# Fitting an antibody to a lyase-family enzyme

An arginine projects from a helix, flanked by a glutamate and an aspartate. It marks one edge of our site on a catechol 2,3-dioxygenase-like lactoylglutathione lyase family enzyme from *Ilumatobacter fluminis*.

The target: MYLHCSDLGEVRRCYTDVVGLSEIFVSIEDGVVGYRVGDLQITIEERSDVEPAASGWAKQLGWDGGTATAPSWGIELDAASFVRAVDAATAAGMPCHRAEPQWVGYWSFPVRDPMGNTVELSTTDRNAWSADTE

The starting antibody Fv: VH: EVQLVQSGAEVKKPGESLRISCKGSGYASSSSLIEWVRQMPGKGLEWMGDITSGTSYKTYSPSFQGHVTISADKSISTAYLQWSSLKASDTAMYYCARLEARYGRIKYYWGQGTLVTVSS VL: DIVMTQTPLSLPVTPGEPASISCKSSQSLSQDEGEVVRLTWYLQKPGQSPQLLIYWNSRRASGVPDRFSGSGSGTDFTLKISRVEAEDVGVYYCQNRSGFQRTFGQGTKLEIK

Backbone model:
Amino acid sequence: MYLHCSDLGEVRRCYTDVVGLSEIFVSIEDGVVGYRVGDLQITIEERSDVEPAASGWAKQLGWDGGTATAPSWGIELDAASFVRAVDAATAAGMPCHRAEPQWVGYWSFPVRDPMGNTVELSTTDRNAWSADTE
Amino acid sequence: EVQLVQSGAEVKKPGESLRISCKGSGYASSSSLIEWVRQMPGKGLEWMGDITSGTSYKTYSPSFQGHVTISADKSISTAYLQWSSLKASDTAMYYCARLEARYGRIKYYWGQGTLVTVSS
Amino acid sequence: DIVMTQTPLSLPVTPGEPASISCKSSQSLSQDEGEVVRLTWYLQKPGQSPQLLIYWNSRRASGVPDRFSGSGSGTDFTLKISRVEAEDVGVYYCQNRSGFQRTFGQGTKLEIK
């Protein structure tokens, strides 16, 4: 997957610092960063002709992880990484569809990346999230 | 327990350089965000900017971009705020702060403040 | 930038009576219905660092008495104190924390009459 952004730093803040993905390559000079999520490689390149992200959530009636108008994707994380990423997104002020993860057969936490895409953070571990912890 | 300890008060003259520090402890993650906030005498709070410890990405308020430098040393969990040439209008209290979330519960930790006085 | 405007700037109150502080933003703090609004309230007591009162518009921080409540939507937000106590004296700030800009209001100084 190859995407464009208007600010590589914001992308890295989102995907590296908040979500916690490993940068498989990065070139500040060329304005590019790469991530691997499972078998998928996501490459994001900074371009001067990219407009700022549009608003809106990719959601459907009765399900918040889909879209009626634009593609969205998920990032499945193990339980510990999911909790860390959700809390990091909350602390960073990243746009979130809901204040807390929702169990929908798995834990789902939709966020918006700097390009305006809906990205669903997820984990299948039923015990990963509890609002009553500590 | 998260604690933020700032460097001591400073008395400077216009044109001098200065770097103040904010040392953190009790962090669970290397990916963190430290914010700087200014409070001029008798005035309100002003957000200056922040820095991430992971990629060291910096965000500045437009009012402070080009006037200060925010930096960090991850090896000693310390953030810095620096001026290359102080002005009398830089006289203020400076706070560092960190917002932490755990299972969606928010805590916001503040340093004790560093008073900077710039006078001829 | 989003400008946060607080009213009143000075609020003298008799102990035991309610108080209300308005915070208005220059733009909506949410772009869709249901999106989390990261409107935040702080109290700075005399001579102290600020302390968190309310986050996400209406959630009380740990240890904050239930006489404090936050509400609002769109551009209009309110902090209410149901019964003011002497310990509530200080300056109250709202702050937008949506996105990467962290804009404060001008502050409201709460004083005992």

Every structure and every effect on binding here comes from calculation, with nothing measured at the bench. Numbering is sequential along each chain. Antibody residues are marked heavy or light, and unmarked ones are the target's. Each step modifies the parent, the best design so far.

## Heavy Y57W and G104R

Heavy Tyr57 rests against Gly9, Glu10 and Arg13, and heavy Gly104's backbone hydrogen-bonds to Asp87. What do larger residues do here?

Predicted affinity decreases sharply, and no reliable complex emerges. Crowding at either position is a possible cause.

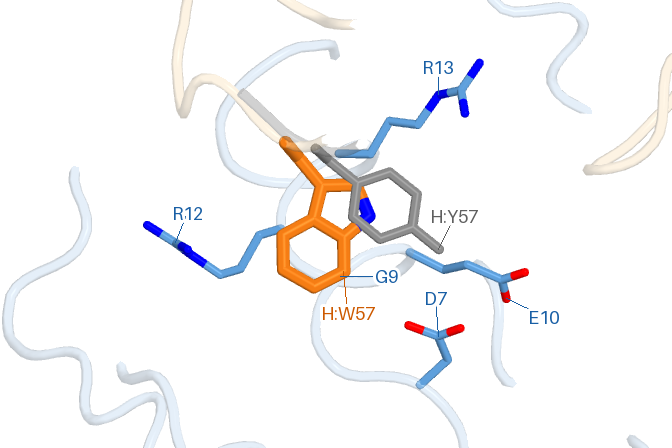
Heavy Y57W near Glu10 and Arg13, with the old side chain gray, the new one orange and target residues blue. These views use one predicted model apiece and draw its polar contacts as dashes; the text follows the consensus of the predictions, so the two can differ.

## Heavy L33I and Y103I, light V36A and R38L

Heavy Leu33 grazes Arg13, while heavy Tyr103 lies against Val83, Trp129 and Thr133. Light Val36 meets Cys96, Arg98 and Ala99, and light Arg38 hydrogen-bonds to the Thr90 and Met94 backbones. How do aliphatic replacements fare?

The variant is predicted to bind far worse, and its placement is uncertain. Leucine cannot supply arginine's side-chain hydrogen bonds, which may contribute.

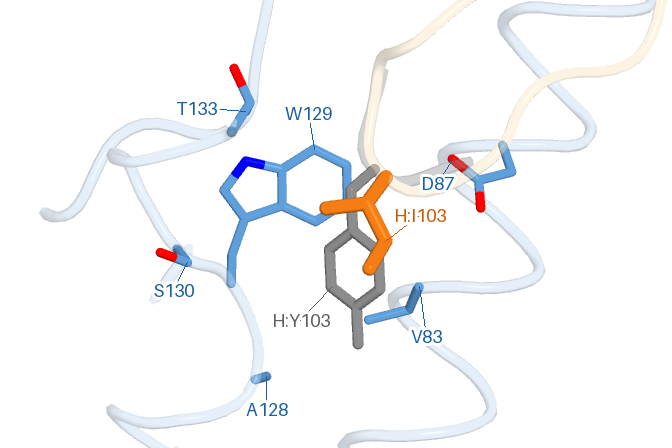
Heavy Y103I beside Val83 and Trp129.

## Heavy A101K and Y103F, light R38K and G99S

Heavy Ala101 sits against Asp87 and Thr90, and light Gly99 pairs backbones with Gly93. What if both grow, alongside conservative swaps at heavy Tyr103 and light Arg38?

This is a much poorer predicted binder, with no dependable structure. Lysine may not fit alanine's space.

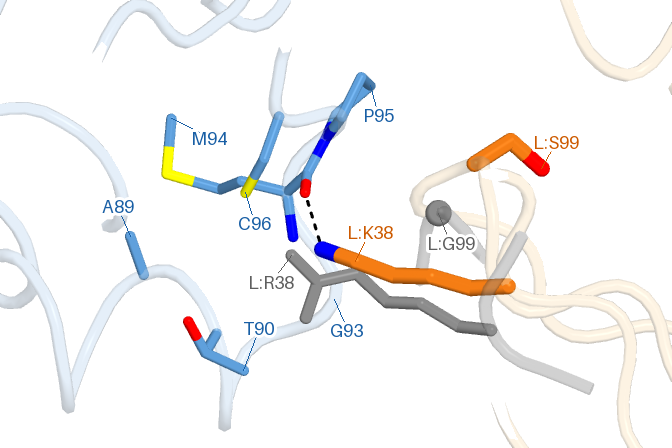
Light R38K and G99S around Gly93 and Met94.

## Heavy L33Y, light E33D

Heavy Leu33 only brushes Arg13, as light Glu33 does Lys59. Do such marginal positions matter?

Predicted affinity increases, and both changes carry forward. Heavy Tyr33 packs against Arg13 and Ala92, while light Asp33 makes no lasting contact. The ring probably fills a gap, though neither change is tested alone.

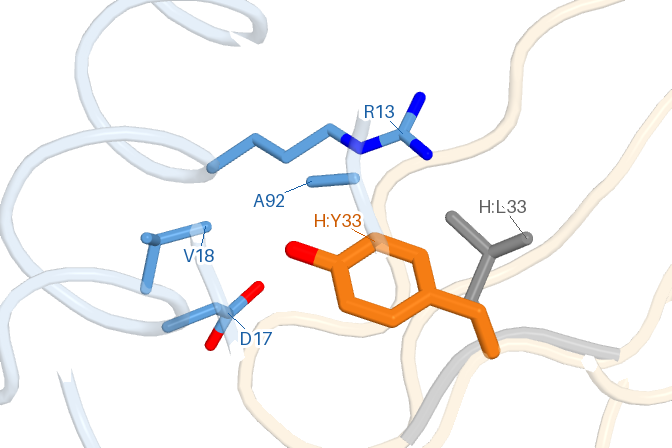
Heavy L33Y with Arg13, Asp17 and Ala92.

## Heavy S31R and T52D

Heavy Ser31 skims Asp17, while heavy Thr52 hydrogen-bonds to it and touches Arg13. How does this patch take new charges?

The pair is predicted to weaken binding. Heavy Arg31 forms a salt bridge with Asp17 but approaches Arg84, and heavy Asp52 puts an acid against Asp17. Repulsion likely outweighs the bridge.

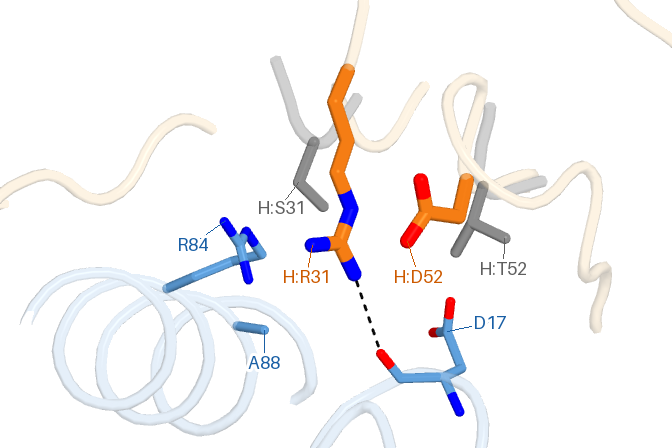
Heavy S31R and T52D near Asp17 and Arg84, with the parent overlaid on the new pose.

## Heavy Y103G and G104F, light R38Y and S98A

Heavy Tyr103 and Gly104 both reach Asp87 through their backbones. Light Arg38 leans on Gly93, which light Ser98 scarcely reaches. Can the bulk be redistributed?

The combination is predicted to be strongly deleterious, leaving no trustworthy model. Moving the glycine may distort the heavy loop.

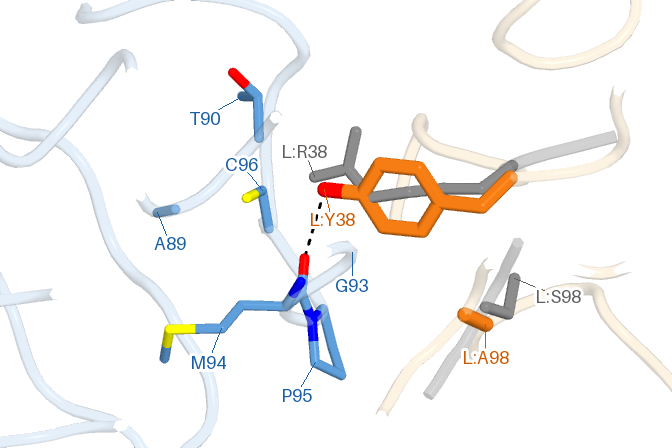
Light R38Y and S98A near Thr90, Gly93 and Met94.

## Heavy T55Y and R102A, light R38S and S98Y

Heavy Thr55 touches Arg12 and Thr16 and hydrogen-bonds to Asp17, and heavy Arg102 grazes Asp87. What if they change along with the same light pair beside Gly93?

Predicted affinity decreases. Light Tyr98 gains Pro95, but heavy Tyr55 loses the bonds to Asp17 and light Ser38 the bond to Met94. The added packing apparently cannot compensate.

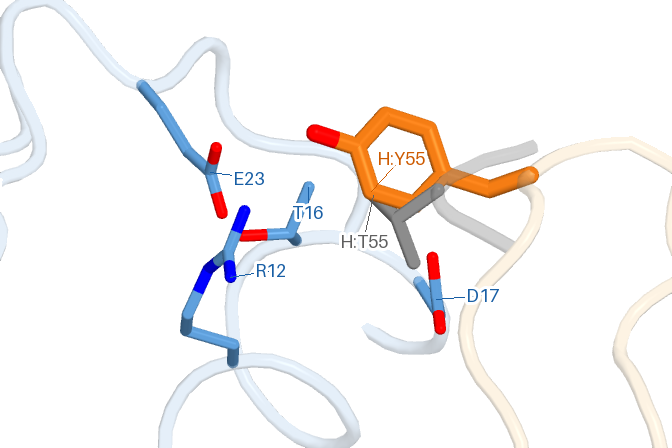
Heavy T55Y by Thr16 and Asp17, with the parent overlaid on the new pose.

## Heavy S31D, A101G and I106H, light F100P

Heavy Ser31 and Ile106 hardly touch Asp17 and Thr90, respectively. Heavy Ala101 meets Asp87 and Thr90, and light Phe100 covers Glu10 and Arg13. What follows from replacing them together?

The design is predicted to bind much worse and cannot be placed reliably. Glycine and proline may upset the loop shapes.

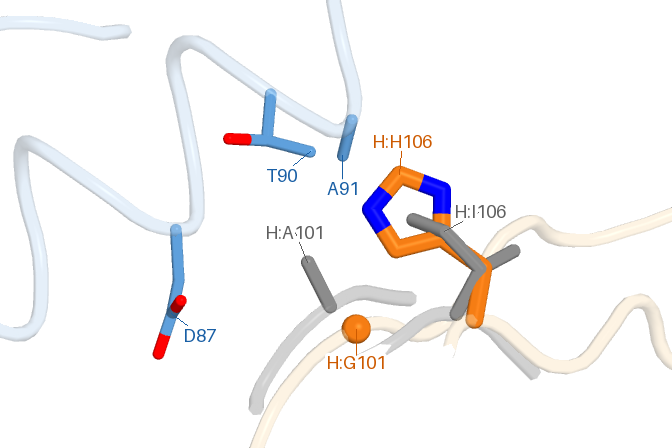
Heavy A101G and I106H near Asp87 and Thr90, with the variant laid onto the parent's pose.

## Heavy T55R, light G99T

Heavy Thr55 hydrogen-bonds to Asp17, and light Gly99 to Gly93. Would arginine and threonine suit those partners?

The result is a poorer predicted binder. Heavy Arg55 gains a salt bridge to Asp17, but both positions lose their backbone hydrogen bonds, plausibly the greater cost.

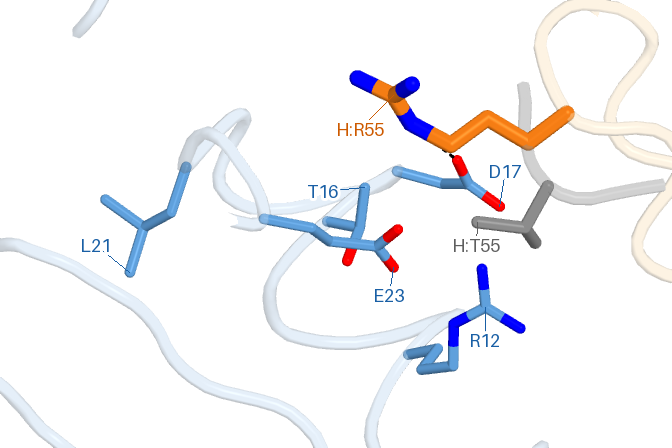
Heavy T55R beside Thr16 and Asp17.

## Heavy L99F and A101F

Heavy Leu99 contacts Ala91, next to heavy Ala101 on Asp87 and Thr90. Is there room for rings?

Predicted affinity decreases steeply, without a credible complex to inspect. The target helix probably lies too close for this much bulk.

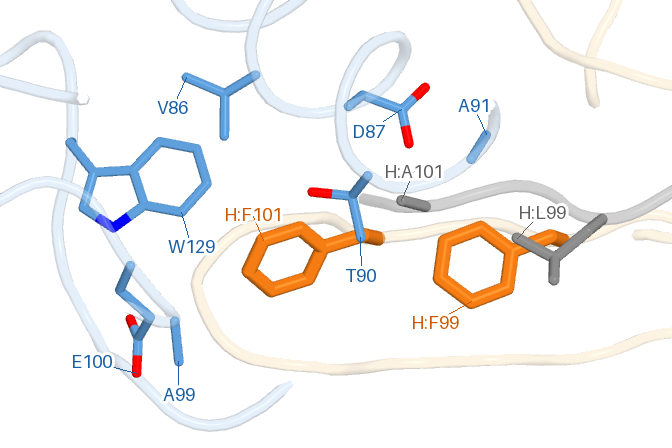
Heavy L99F and A101F facing Asp87, Thr90 and Ala91.

## Heavy S31D, light F100T

Heavy Ser31 sits at the fringe of Asp17, and light Phe100 lies over Glu10 and Arg13. What do an added acid and a lost ring amount to?

They are predicted to be roughly neutral, so the parent stays. Heavy Asp31 has no persistent contact and light Thr100 only faint ones, suggesting the ring is dispensable in this parent.

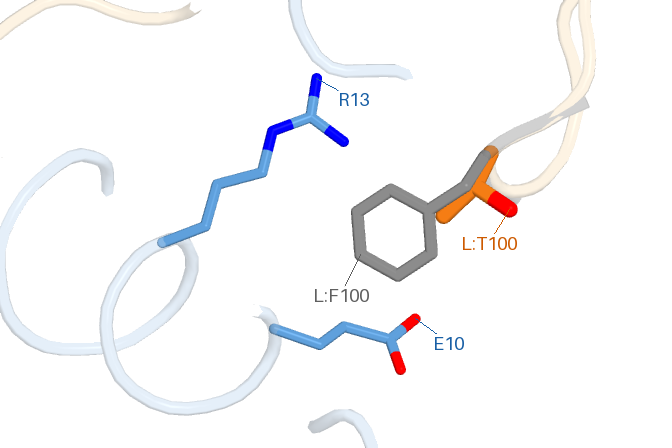
Light F100T next to Glu10 and Arg13.

## Heavy Y57F and Y103R, light G34S and R38Y

Heavy Tyr57 now hydrogen-bonds to Asp7, and heavy Tyr103 rests on Val83 and Trp129. Light Gly34 brushes Cys96 and His97, while light Arg38 contacts Gly93 and Met94. How does this reshuffle do?

It is predicted to strengthen binding and becomes the parent. Heavy Phe57 settles on Arg12, Arg13 and Asp17. Heavy Arg103 preserves the packing and adds a hydrogen bond to Ala128's backbone. Light Ser34 bonds to Cys96's backbone, and neighboring light Glu35 gains a salt bridge with Arg98.

Light Tyr38 spreads over Thr90, Gly93 and Met94 while keeping the Met94 bond, so its earlier poor showing likely reflects its companions. No single change can claim the credit.

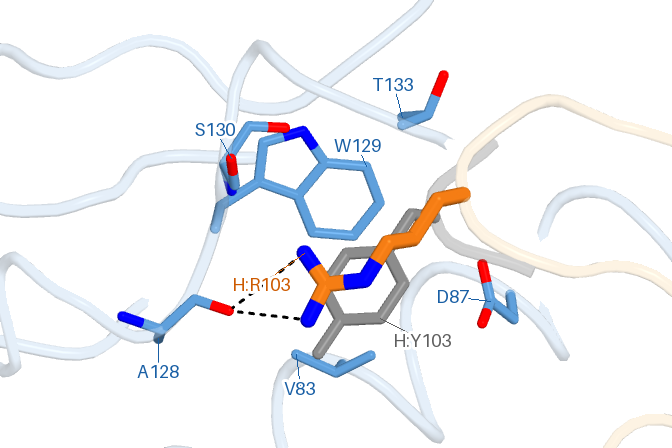
Heavy Y103R among Val83, Ala128 and Trp129.

## Heavy T52Y and T55Y, light Y38T and R59I

Both heavy threonines hydrogen-bond to Asp17. Light Tyr38 covers Thr90, Gly93 and Met94, and light Arg59 just reaches Ala99. What if aromatic bulk shifts toward Asp17?

The changes are predicted to weaken binding greatly. The heavy tyrosines touch Asp17 without bonding, and neither light replacement holds a contact. Both losses probably matter.

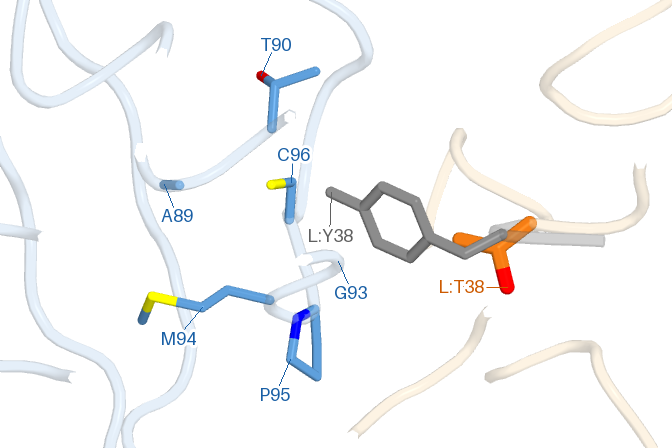
Light Y38T near Thr90, Gly93 and Met94.

## Heavy T52S, light R102K

Heavy Thr52 hydrogen-bonds to Asp17. Light Arg102 bonds to Ala92's backbone, close to the similarly charged Arg13. Do gentle swaps register?

They are predicted to be beneficial, and both are kept. Each hydrogen bond survives, and light Lys102 avoids the close approach to Arg13. Reduced repulsion is a reasonable explanation, although the serine may also help.

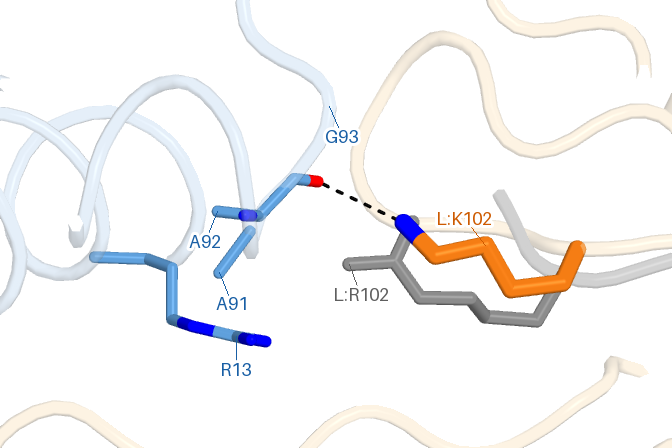
Light R102K with Arg13 and Ala92.

## Light V36Y and F100Y

Light Val36 touches Ala99, and light Phe100 now nestles among Glu10, Arg13, Cys14, Ala92 and Met94. How do tyrosines compare?

This version is predicted to bind worse. Light Tyr36 adds Cys96, but light Tyr100 gives up most of its packing, perhaps because the hydroxyl suits that partly nonpolar niche poorly.

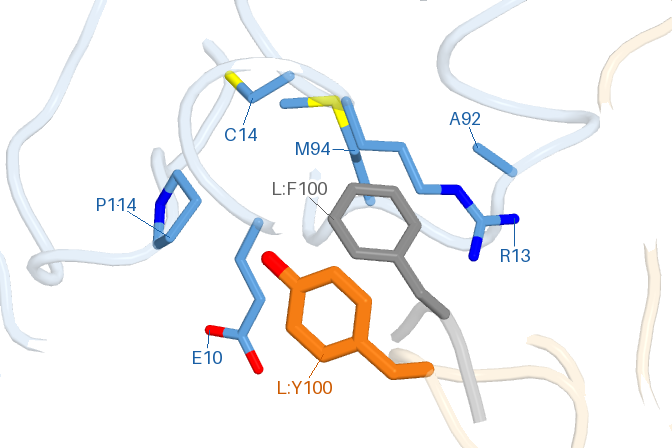
Light F100Y near Glu10, Arg13 and Met94.

## Heavy Y33R, light S34G, Y38Q and G99M

Heavy Tyr33 lies against Arg13, Ala91 and Ala92 and hydrogen-bonds to Asp17. Light Ser34, Tyr38 and Gly99 bond to the backbones of Cys96, Met94 and Gly93, respectively. What happens when all are replaced?

Predicted affinity is about unchanged, and the parent stands. Heavy Arg33 bridges to Asp17 but sits near Arg13, and the Cys96 and Met94 bonds disappear. Light Met99 keeps its backbone bond and packs broadly, including against Cys14 and Met94, possibly offsetting the losses.

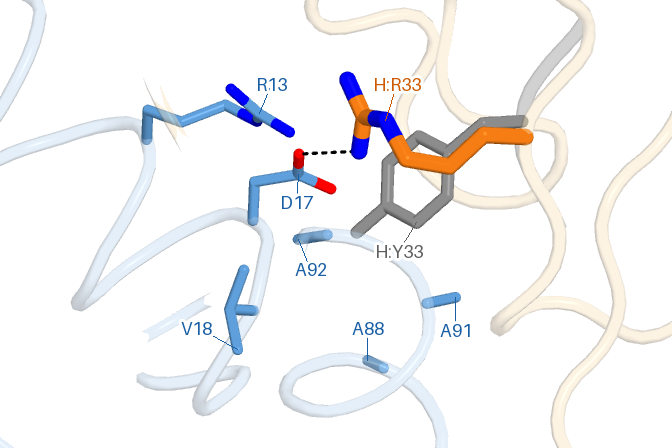
Heavy Y33R near Arg13, Asp17 and Ala92.

## Light S34N and W56A

Light Ser34 bonds to Cys96's backbone, and light Trp56 leans on Thr90. Are these contacts needed?

The variant is predicted to bind about as well and is not adopted. Both contacts vanish, but hydrogen bonds from heavy Gly104 to Asp87 and light Glu35 to Trp57 may compensate.

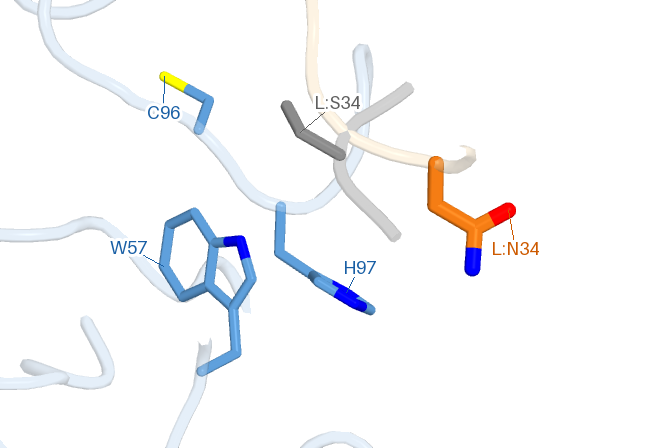
Light S34N beside Cys96 and His97.

## What this target wants

The best design overall: VH: EVQLVQSGAEVKKPGESLRISCKGSGYASSSSYIEWVRQMPGKGLEWMGDISSGTSFKTYSPSFQGHVTISADKSISTAYLQWSSLKASDTAMYYCARLEARRGRIKYYWGQGTLVTVSS VL: DIVMTQTPLSLPVTPGEPASISCKSSQSLSQDDSEVVYLTWYLQKPGQSPQLLIYWNSRRASGVPDRFSGSGSGTDFTLKISRVEAEDVGVYYCQNRSGFQKTFGQGTKLEIK

It carries heavy L33Y, T52S, Y57F and Y103R with light E33D, G34S, R38Y and R102K. It is predicted to bind far better than the start, through a confidently modelled interface.

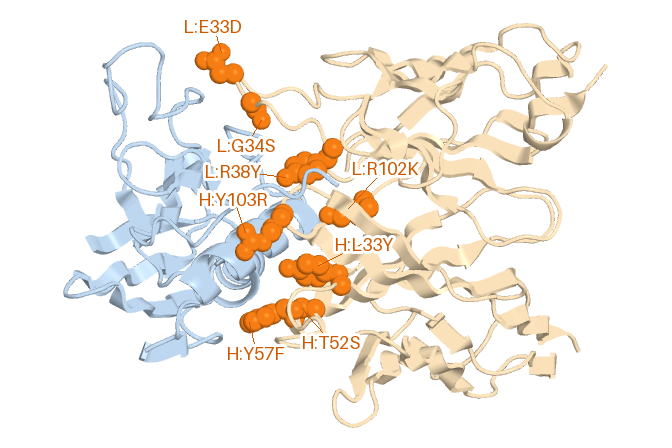
The final complex, with the target pale blue, the antibody pale orange and changed side chains as orange spheres.

Around Arg13 and Asp17, the predictions favor small hydroxyl residues at heavy 52 and 55, framed by rings at heavy 33 and 57. Nearby, they favor lysine at light 102 and retain phenylalanine at light 100.

Along Thr90 to Cys96, they favor partners for the target's backbone: tyrosine at light 38, and a residue at light 99 that preserves the Gly93 bond. Heavy 103 suits a long side chain that packs against Val83 and Trp129 and ends in hydrogen-bond donors.

The predictions argue against an acid at heavy 52, bulky residues at heavy 55, and enlarging heavy 99, 101 or 104. Because every change came in combination, these preferences remain inferences.